A binder for this site faces a mixed chemical problem: it must cover aromatic and aliphatic side chains on a set of strands while accommodating neighbouring loops that carry glutamates and prolines. The target is a Tat pathway signal sequence domain protein from Actinoplanes, possibly a single domain of it.

Target sequence: MAISRTRFLSLRAAAAATLATTAMTAGLAAPAHADPRVFTARITIDNQTRESFELISYEVTEGENVISPNQTIPAKSSDWLKTTANVDQGGTSGSVKYAASGGGQLVIYFSNPYEEPNSSNCFVPEGLSCSTSDNGQYETEMTFTITNA

Starting minibinder: FDKGLTPDEKEAVKAARELLKKLGAEQPVAVMIEVRKIARALARDSGLGEKERRAAFTRMMELAGRVVQEAFRPSQQ

Predicted structure:
Amino acid sequence: MAISRTRFLSLRAAAAATLATTAMTAGLAAPAHADPRVFTARITIDNQTRESFELISYEVTEGENVISPNQTIPAKSSDWLKTTANVDQGGTSGSVKYAASGGGQLVIYFSNPYEEPNSSNCFVPEGLSCSTSDNGQYETEMTFTITNA
Amino acid sequence: FDKGLTPDEKEAVKAARELLKKLGAEQPVAVMIEVRKIARALARDSGLGEKERRAAFTRMMELAGRVVQEAFRPSQQ
């Protein structure tokens, strides 16, 4: 026996959840007014340390990449990346991992979800500290500042 | 660390510790993704208004993040 109740939620909140799939219907879609907000995340990594960071991995878990991080963040320099998504995809999120020149890893997690507060976490090796800031908007700007502890 | 935390904050911290044991301290993002699901449910079920639910969620994630950082980069000793 198949359970297929999910298709019938159009009576309540399901209508909003189908905005991303309206392109699949044969009906005439209204102009792009159906998704007036575009979620983006501009992530700045401000390396204020004496170390350099070498990119190990970069993953966009929700949404799509717009601008990739550089392979290397030199000492006393910064880099940035950007991702995007529409409201029907639950926002945008991802992670970045670097090898620190002094050993260990720098790991950054960011999430700009549609219905929840933004999330930002920064995990650093011994001897380093990280602070985060976030403007809290749909077009969010998150800054991860890494310092020598 | 756990003193002065609300029951929901204690639950989020406990979840972070359990997930660190299950997934490993070298996978901090995986731990935080799972903690986020738990914090979302705790905030949703809290009975608080929307503004307070968002604040509670944010605090739970901040506290969990500190627990995960401690395991990622253990304190001296």

All structures here are modelled, so every binding effect is a prediction, not a measurement. The 77-residue binder meets the target through its second and third helices. Each variant carries substitutions in the binder and is compared with the reference, the best design so far.

## Positions 36 and 54

Arg36 forms a salt bridge with target Glu116, and Arg54 rests on target Pro117. Is leucine in place of Arg36, with phenylalanine in place of Arg54, favourable? No, it is predicted to be strongly unfavourable. No reliable complex emerges. Losing positive charge beside an acidic loop may be responsible, but the substitutions cannot be judged separately.

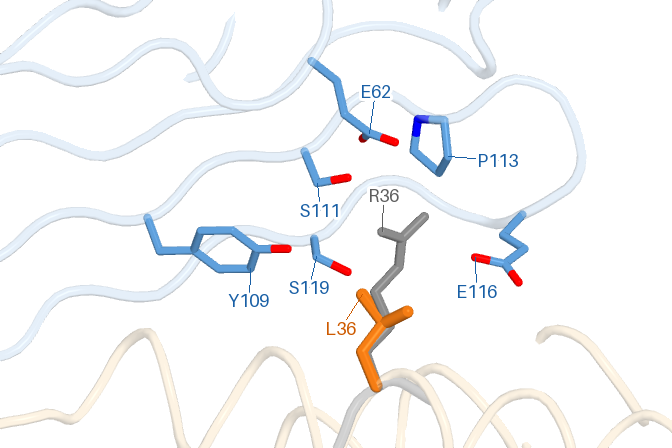
Leucine in place of Arg36, overlaid on the earlier pose near target Glu116 and Tyr109, with the old side chain gray, the new orange and the target blue. Each close-up shows one of several predicted models, with close polar atoms joined by dashes; only those that persist from model to model count as bonds in the text.

## Position 61

Met61 grazes target Ser119 and Asn121. Tyrosine in place of Met61: keep, cut or indifferent? Indifferent; predicted binding is flat, so methionine stays. The tyrosine lies against both residues and hydrogen-bonds to Asn121, perhaps only replacing a bond to water.

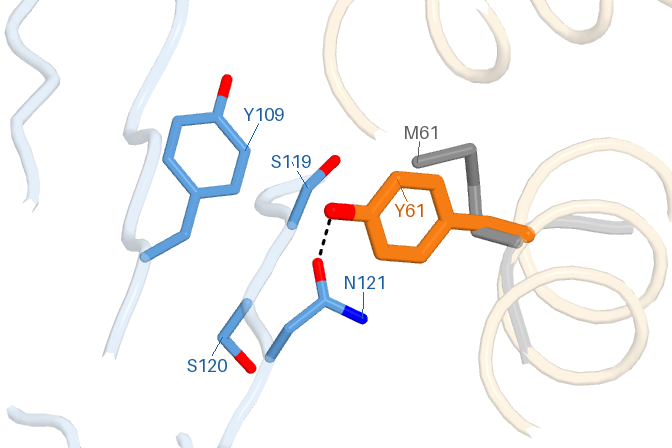
Tyrosine in place of Met61 near target Ser119 and Asn121, with the old binder overlaid on the new pose.

## Positions 28 and 69

Pro28 sits against target Val107 and Phe123. Gln69 also touches Phe123 and hydrogen-bonds to the target's Val124 backbone. Does arginine in place of Pro28, with leucine in place of Gln69, help or hurt? It hurts predicted binding badly. The binder finds no dependable placement. Either charge on a nonpolar patch or the missing hydrogen bond could contribute.

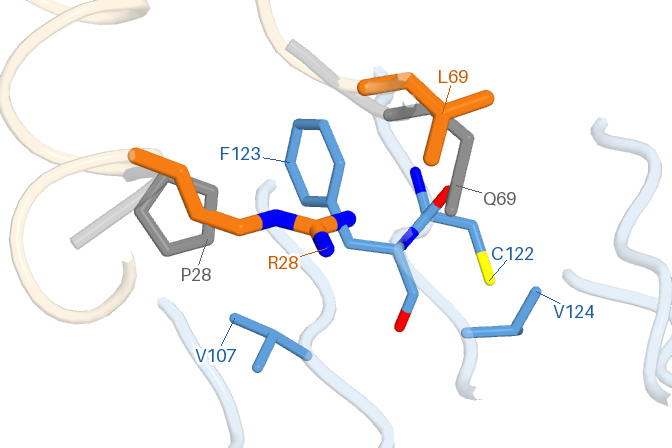
Arginine in place of Pro28 and leucine in place of Gln69, overlaid on the earlier pose near target Val107, Phe123 and Val124.

## Position 72

Phe72 covers target Gln105, Val107, Phe123 and Val124. How does tyrosine in place of Phe72 look? Poor; predicted binding deteriorates. The tyrosine hydrogen-bonds to the Gln105 backbone but no longer packs against that residue, and binder Pro28 loses Val107. Accommodating the hydroxyl probably disturbs a close fit.

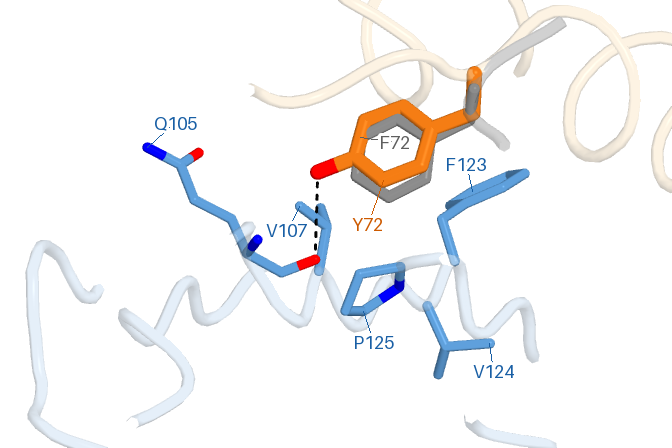
Tyrosine in place of Phe72 beside target Gln105, Val107 and Phe123.

## Positions 68 and 72

Val68, like Phe72, leans on target Phe123. Is glutamate in place of both Val68 and Phe72 deleterious? Yes, severely so in the prediction. The model yields no convincing complex, plausibly because burying carboxylates against a hydrophobic surface is costly.

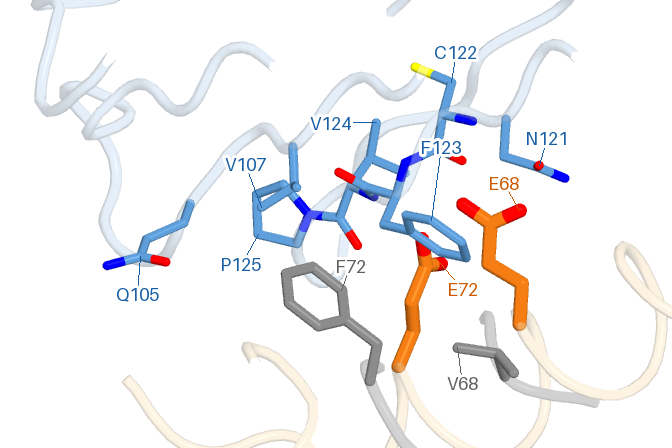
Glutamate in place of Val68 and Phe72, overlaid on the earlier pose near target Val107 and Phe123.

## Positions 28 and 68

Pro28 and Val68 both contact target Phe123. Does leucine in place of Pro28, with methionine in place of Val68, give better affinity than the reference? No, far poorer predicted affinity. The binding mode becomes uncertain. Both newcomers are nonpolar, which suggests that shape matters as well as hydrophobicity.

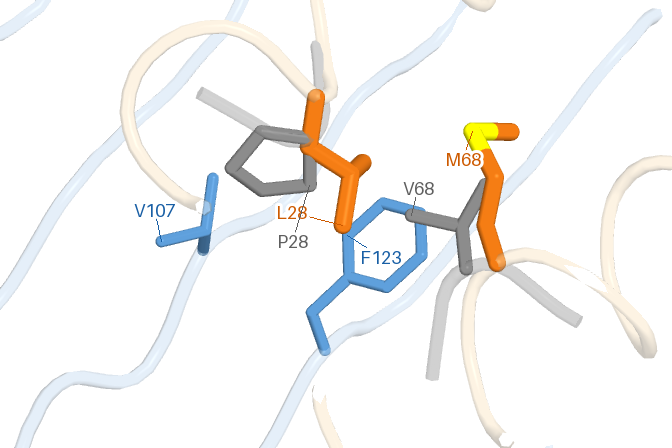
Leucine in place of Pro28 and methionine in place of Val68, overlaid on the earlier pose near target Val107 and Phe123.

## Position 73

Arg73 lies along target Val124, Pro125 and Glu126. Is lysine in place of Arg73 favourable? Yes, it is predicted to be strongly favourable, and this variant becomes the reference. Lysine only brushes Val124 and Glu126, while binder Gln76 settles onto target Gly104 and Pro125, and binder Met32 leaves target Asn121. Removing the broad guanidinium group may let the helix end seat better.

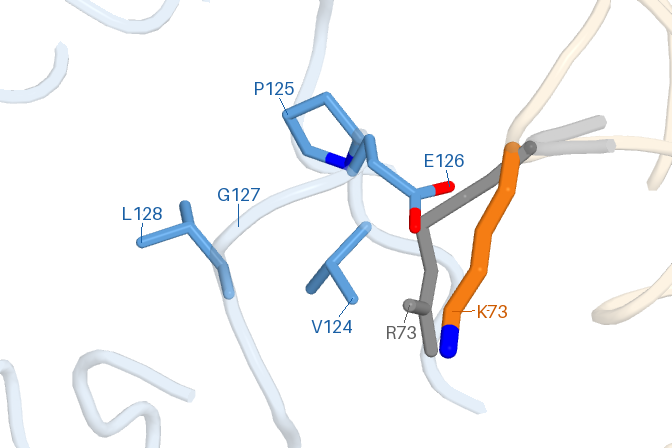
Lysine in place of Arg73 beside target Val124, Pro125 and Glu126.

## Positions 54 and 72

Arg54 touches target Pro117, and Phe72 covers the patch around target Phe123. Tyrosine in place of Arg54, with isoleucine in place of Phe72: keep, cut or indifferent? Cut; predicted binding worsens greatly. No trustworthy arrangement is found. Isoleucine may fill the ring's space poorly, though the tyrosine could share the blame.

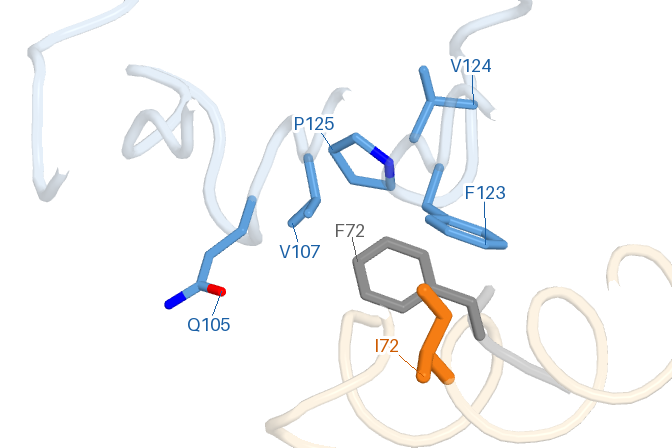
Isoleucine in place of Phe72 near target Gln105, Val107 and Phe123.

## Positions 29 and 57

Val29 contacts target Ser95 and Tyr109, and Phe57 contacts target Glu116 and Pro117. Does leucine in place of Val29, with glutamine in place of Phe57, help or hurt? Neither, by prediction, so the reference stands. Leucine reaches target Val107, Tyr109 and Phe123, and glutamine hydrogen-bonds to Glu116. However, binder Met32 and Ile33 lose Tyr109, and Pro28 loses Val107, so gains and losses may cancel.

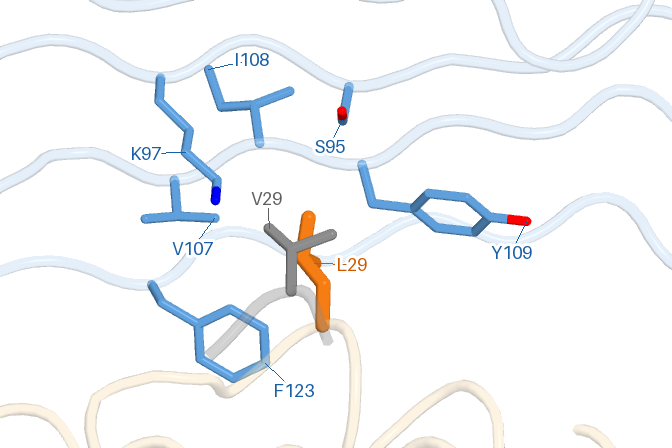
Leucine in place of Val29 near target Ser95, Val107, Tyr109 and Phe123.

## Positions 57 and 73

Phe57 rests on target Glu116 and Pro117, while Lys73 skims target Val124 and Glu126. How does tryptophan in place of Phe57, with alanine in place of Lys73, look? Promising: predicted binding improves, and both pass into the reference. Tryptophan keeps the same partners, and alanine sits against Glu126. Binder Arg36 trades a salt bridge with target Glu62 for hydrogen bonds to target Ser119 and the Pro117 backbone. A broader ring may suit this loop, but neither substitution can claim the gain alone.

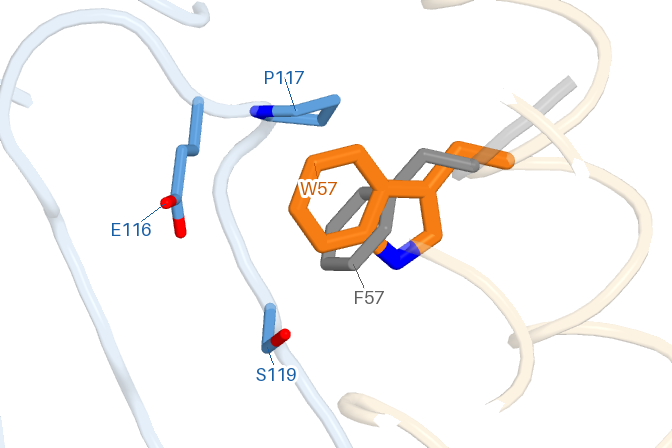
Tryptophan in place of Phe57 beside target Glu116 and Pro117.

## Positions 72 and 76

Phe72 packs against target Gln105 and the Phe123 patch. Gln76 touches target Gly104 and Pro125 and hydrogen-bonds to the Gln105 backbone. Is tyrosine in place of Phe72, with methionine in place of Gln76, deleterious? Yes, it is predicted to be, and neither is kept. Tyrosine bonds to that backbone but loses target Val107, while methionine packs without hydrogen-bonding. Since tyrosine alone also fares worse, methionine's effect is unclear.

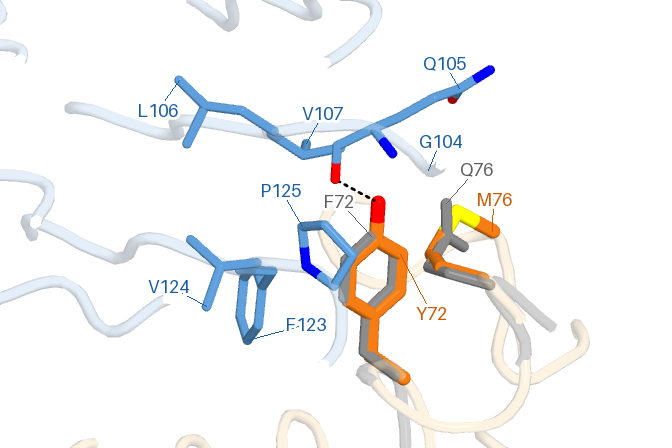
Tyrosine in place of Phe72 and methionine in place of Gln76 near target Gly104, Gln105 and Pro125.

## Position 69

Gln69 touches target Phe123 and bonds to the target's Val124 backbone. Does asparagine in place of Gln69 give better affinity than the reference? No, poorer predicted affinity. Contact with Phe123 survives but the hydrogen bond disappears, probably because the amide now falls short.

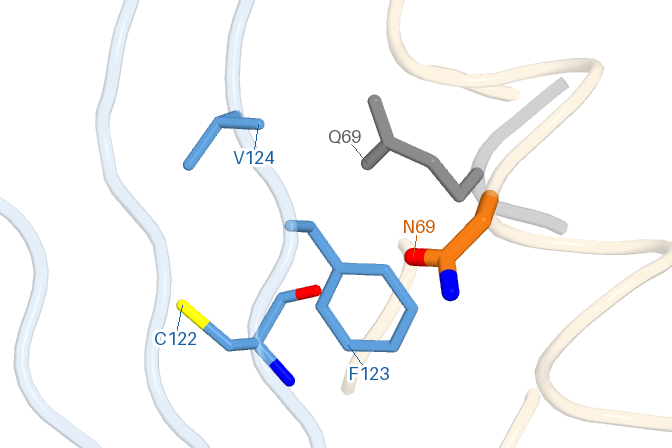
Asparagine in place of Gln69 beside target Phe123 and Val124.

## Position 61 revisited

Met61 still makes only glancing contact with target Ser119 and Asn121. Is tyrosine in place of Met61 favourable in this reference? It is predicted to be neutral, and methionine remains. Tyrosine again bonds to Asn121, while binder Arg36 shifts its hydrogen bonds from target Pro117 and Ser119 to Tyr109 and Ser111, apparently an even exchange.

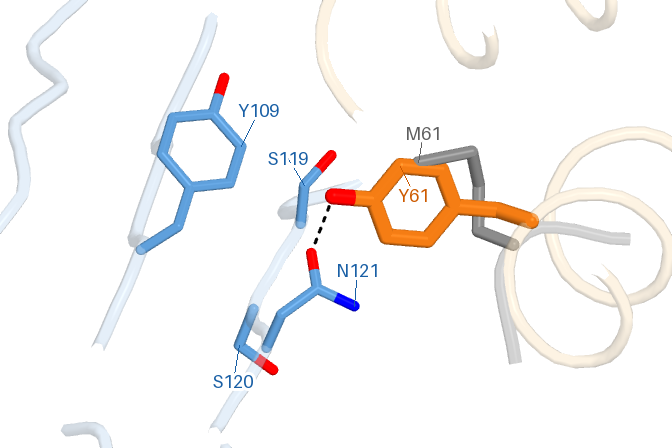
Tyrosine in place of Met61 near target Tyr109, Ser119 and Asn121.

## Positions 29 and 36

Val29 meets target Ser95 and Tyr109, and Arg36 bonds to target Glu116, Pro117 and Ser119. Alanine in place of Val29, with glycine in place of Arg36: keep, cut or indifferent? Cut; predicted binding worsens. Alanine hardly reaches the strands, and glycine makes no lasting contact. Lost packing, lost polar bonds and a more flexible helix could all contribute.

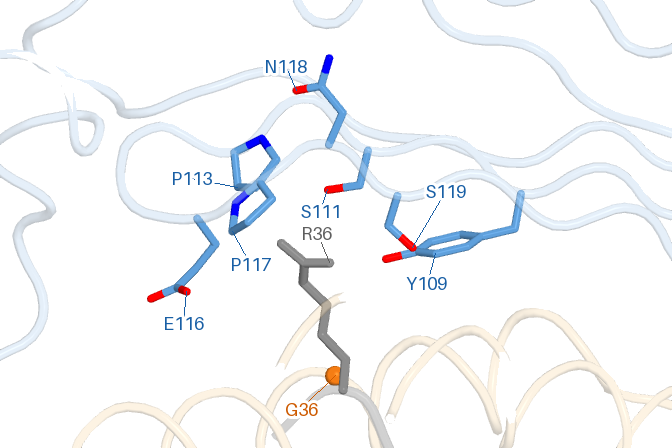
Glycine in place of Arg36 near target Glu116, Pro117 and Ser119.

## Position 38

Ile38, on the second helix, has no persistent target contact. Does valine in place of Ile38 help or hurt? Neither; predicted binding is about equal, and isoleucine stays. Valine also remains clear of the target, which likely explains the result.

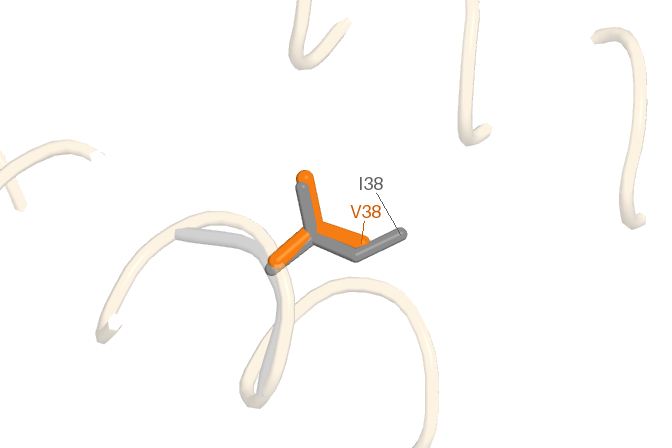
Valine in place of Ile38, with no target residue close enough to draw.

## Position 28

Pro28 nestles against target Val107 and Phe123. How does isoleucine in place of Pro28 look? Very poor; predicted binding deteriorates sharply. This substitution alone leaves no credible complex. Proline's compact ring, or its constraint on the backbone, probably matters to the fit.

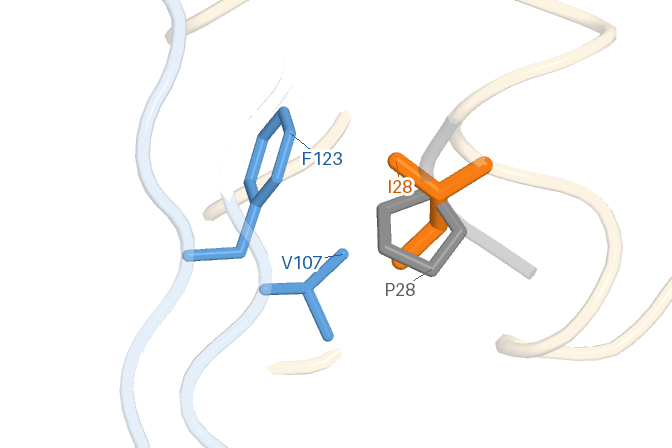
Isoleucine in place of Pro28, overlaid on the earlier pose near target Val107 and Phe123.

## What the target wants

The best design carries tryptophan in place of Phe57 and alanine in place of Arg73. It is predicted to bind far better than the start, with a confidently modelled interface.

Final sequence: FDKGLTPDEKEAVKAARELLKKLGAEQPVAVMIEVRKIARALARDSGLGEKERRAAWTRMMELAGRVVQEAFAPSQQ

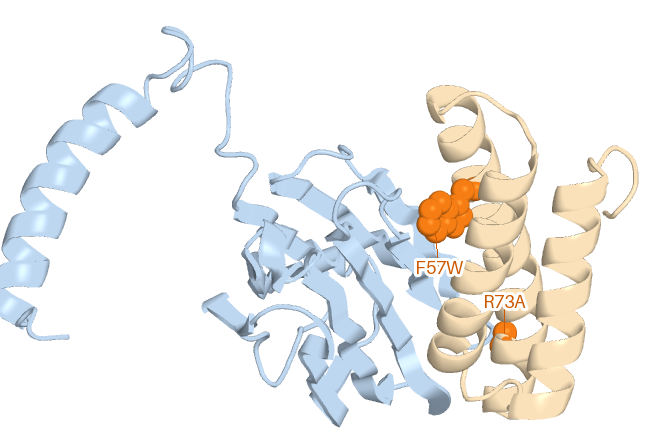
The whole final complex, with the target pale blue, the binder pale orange and side chains that differ from the start as orange spheres.

The predictions favor a close nonpolar fit over target Val107 and Phe123, built from binder Pro28 and Phe72, with Met32 and Val68 alongside. Binder Val29 and Ile33 cover target Tyr109. Binder Gln69 appears to need its full length to reach the target backbone, and Gln76 adds a similar bond nearby.

At the target's Glu116 and Pro117 loop, the favored design has arginines at binder positions 36, 40 and 54 and tryptophan at 57, though none is tested in isolation. Position 73 fares better with something less bulky than arginine and appears not to need a charge. Added contacts at position 61 bring no predicted gain.

The predictions argue against replacing Pro28 or Phe72, shortening Gln69, or putting charge on the hydrophobic patch.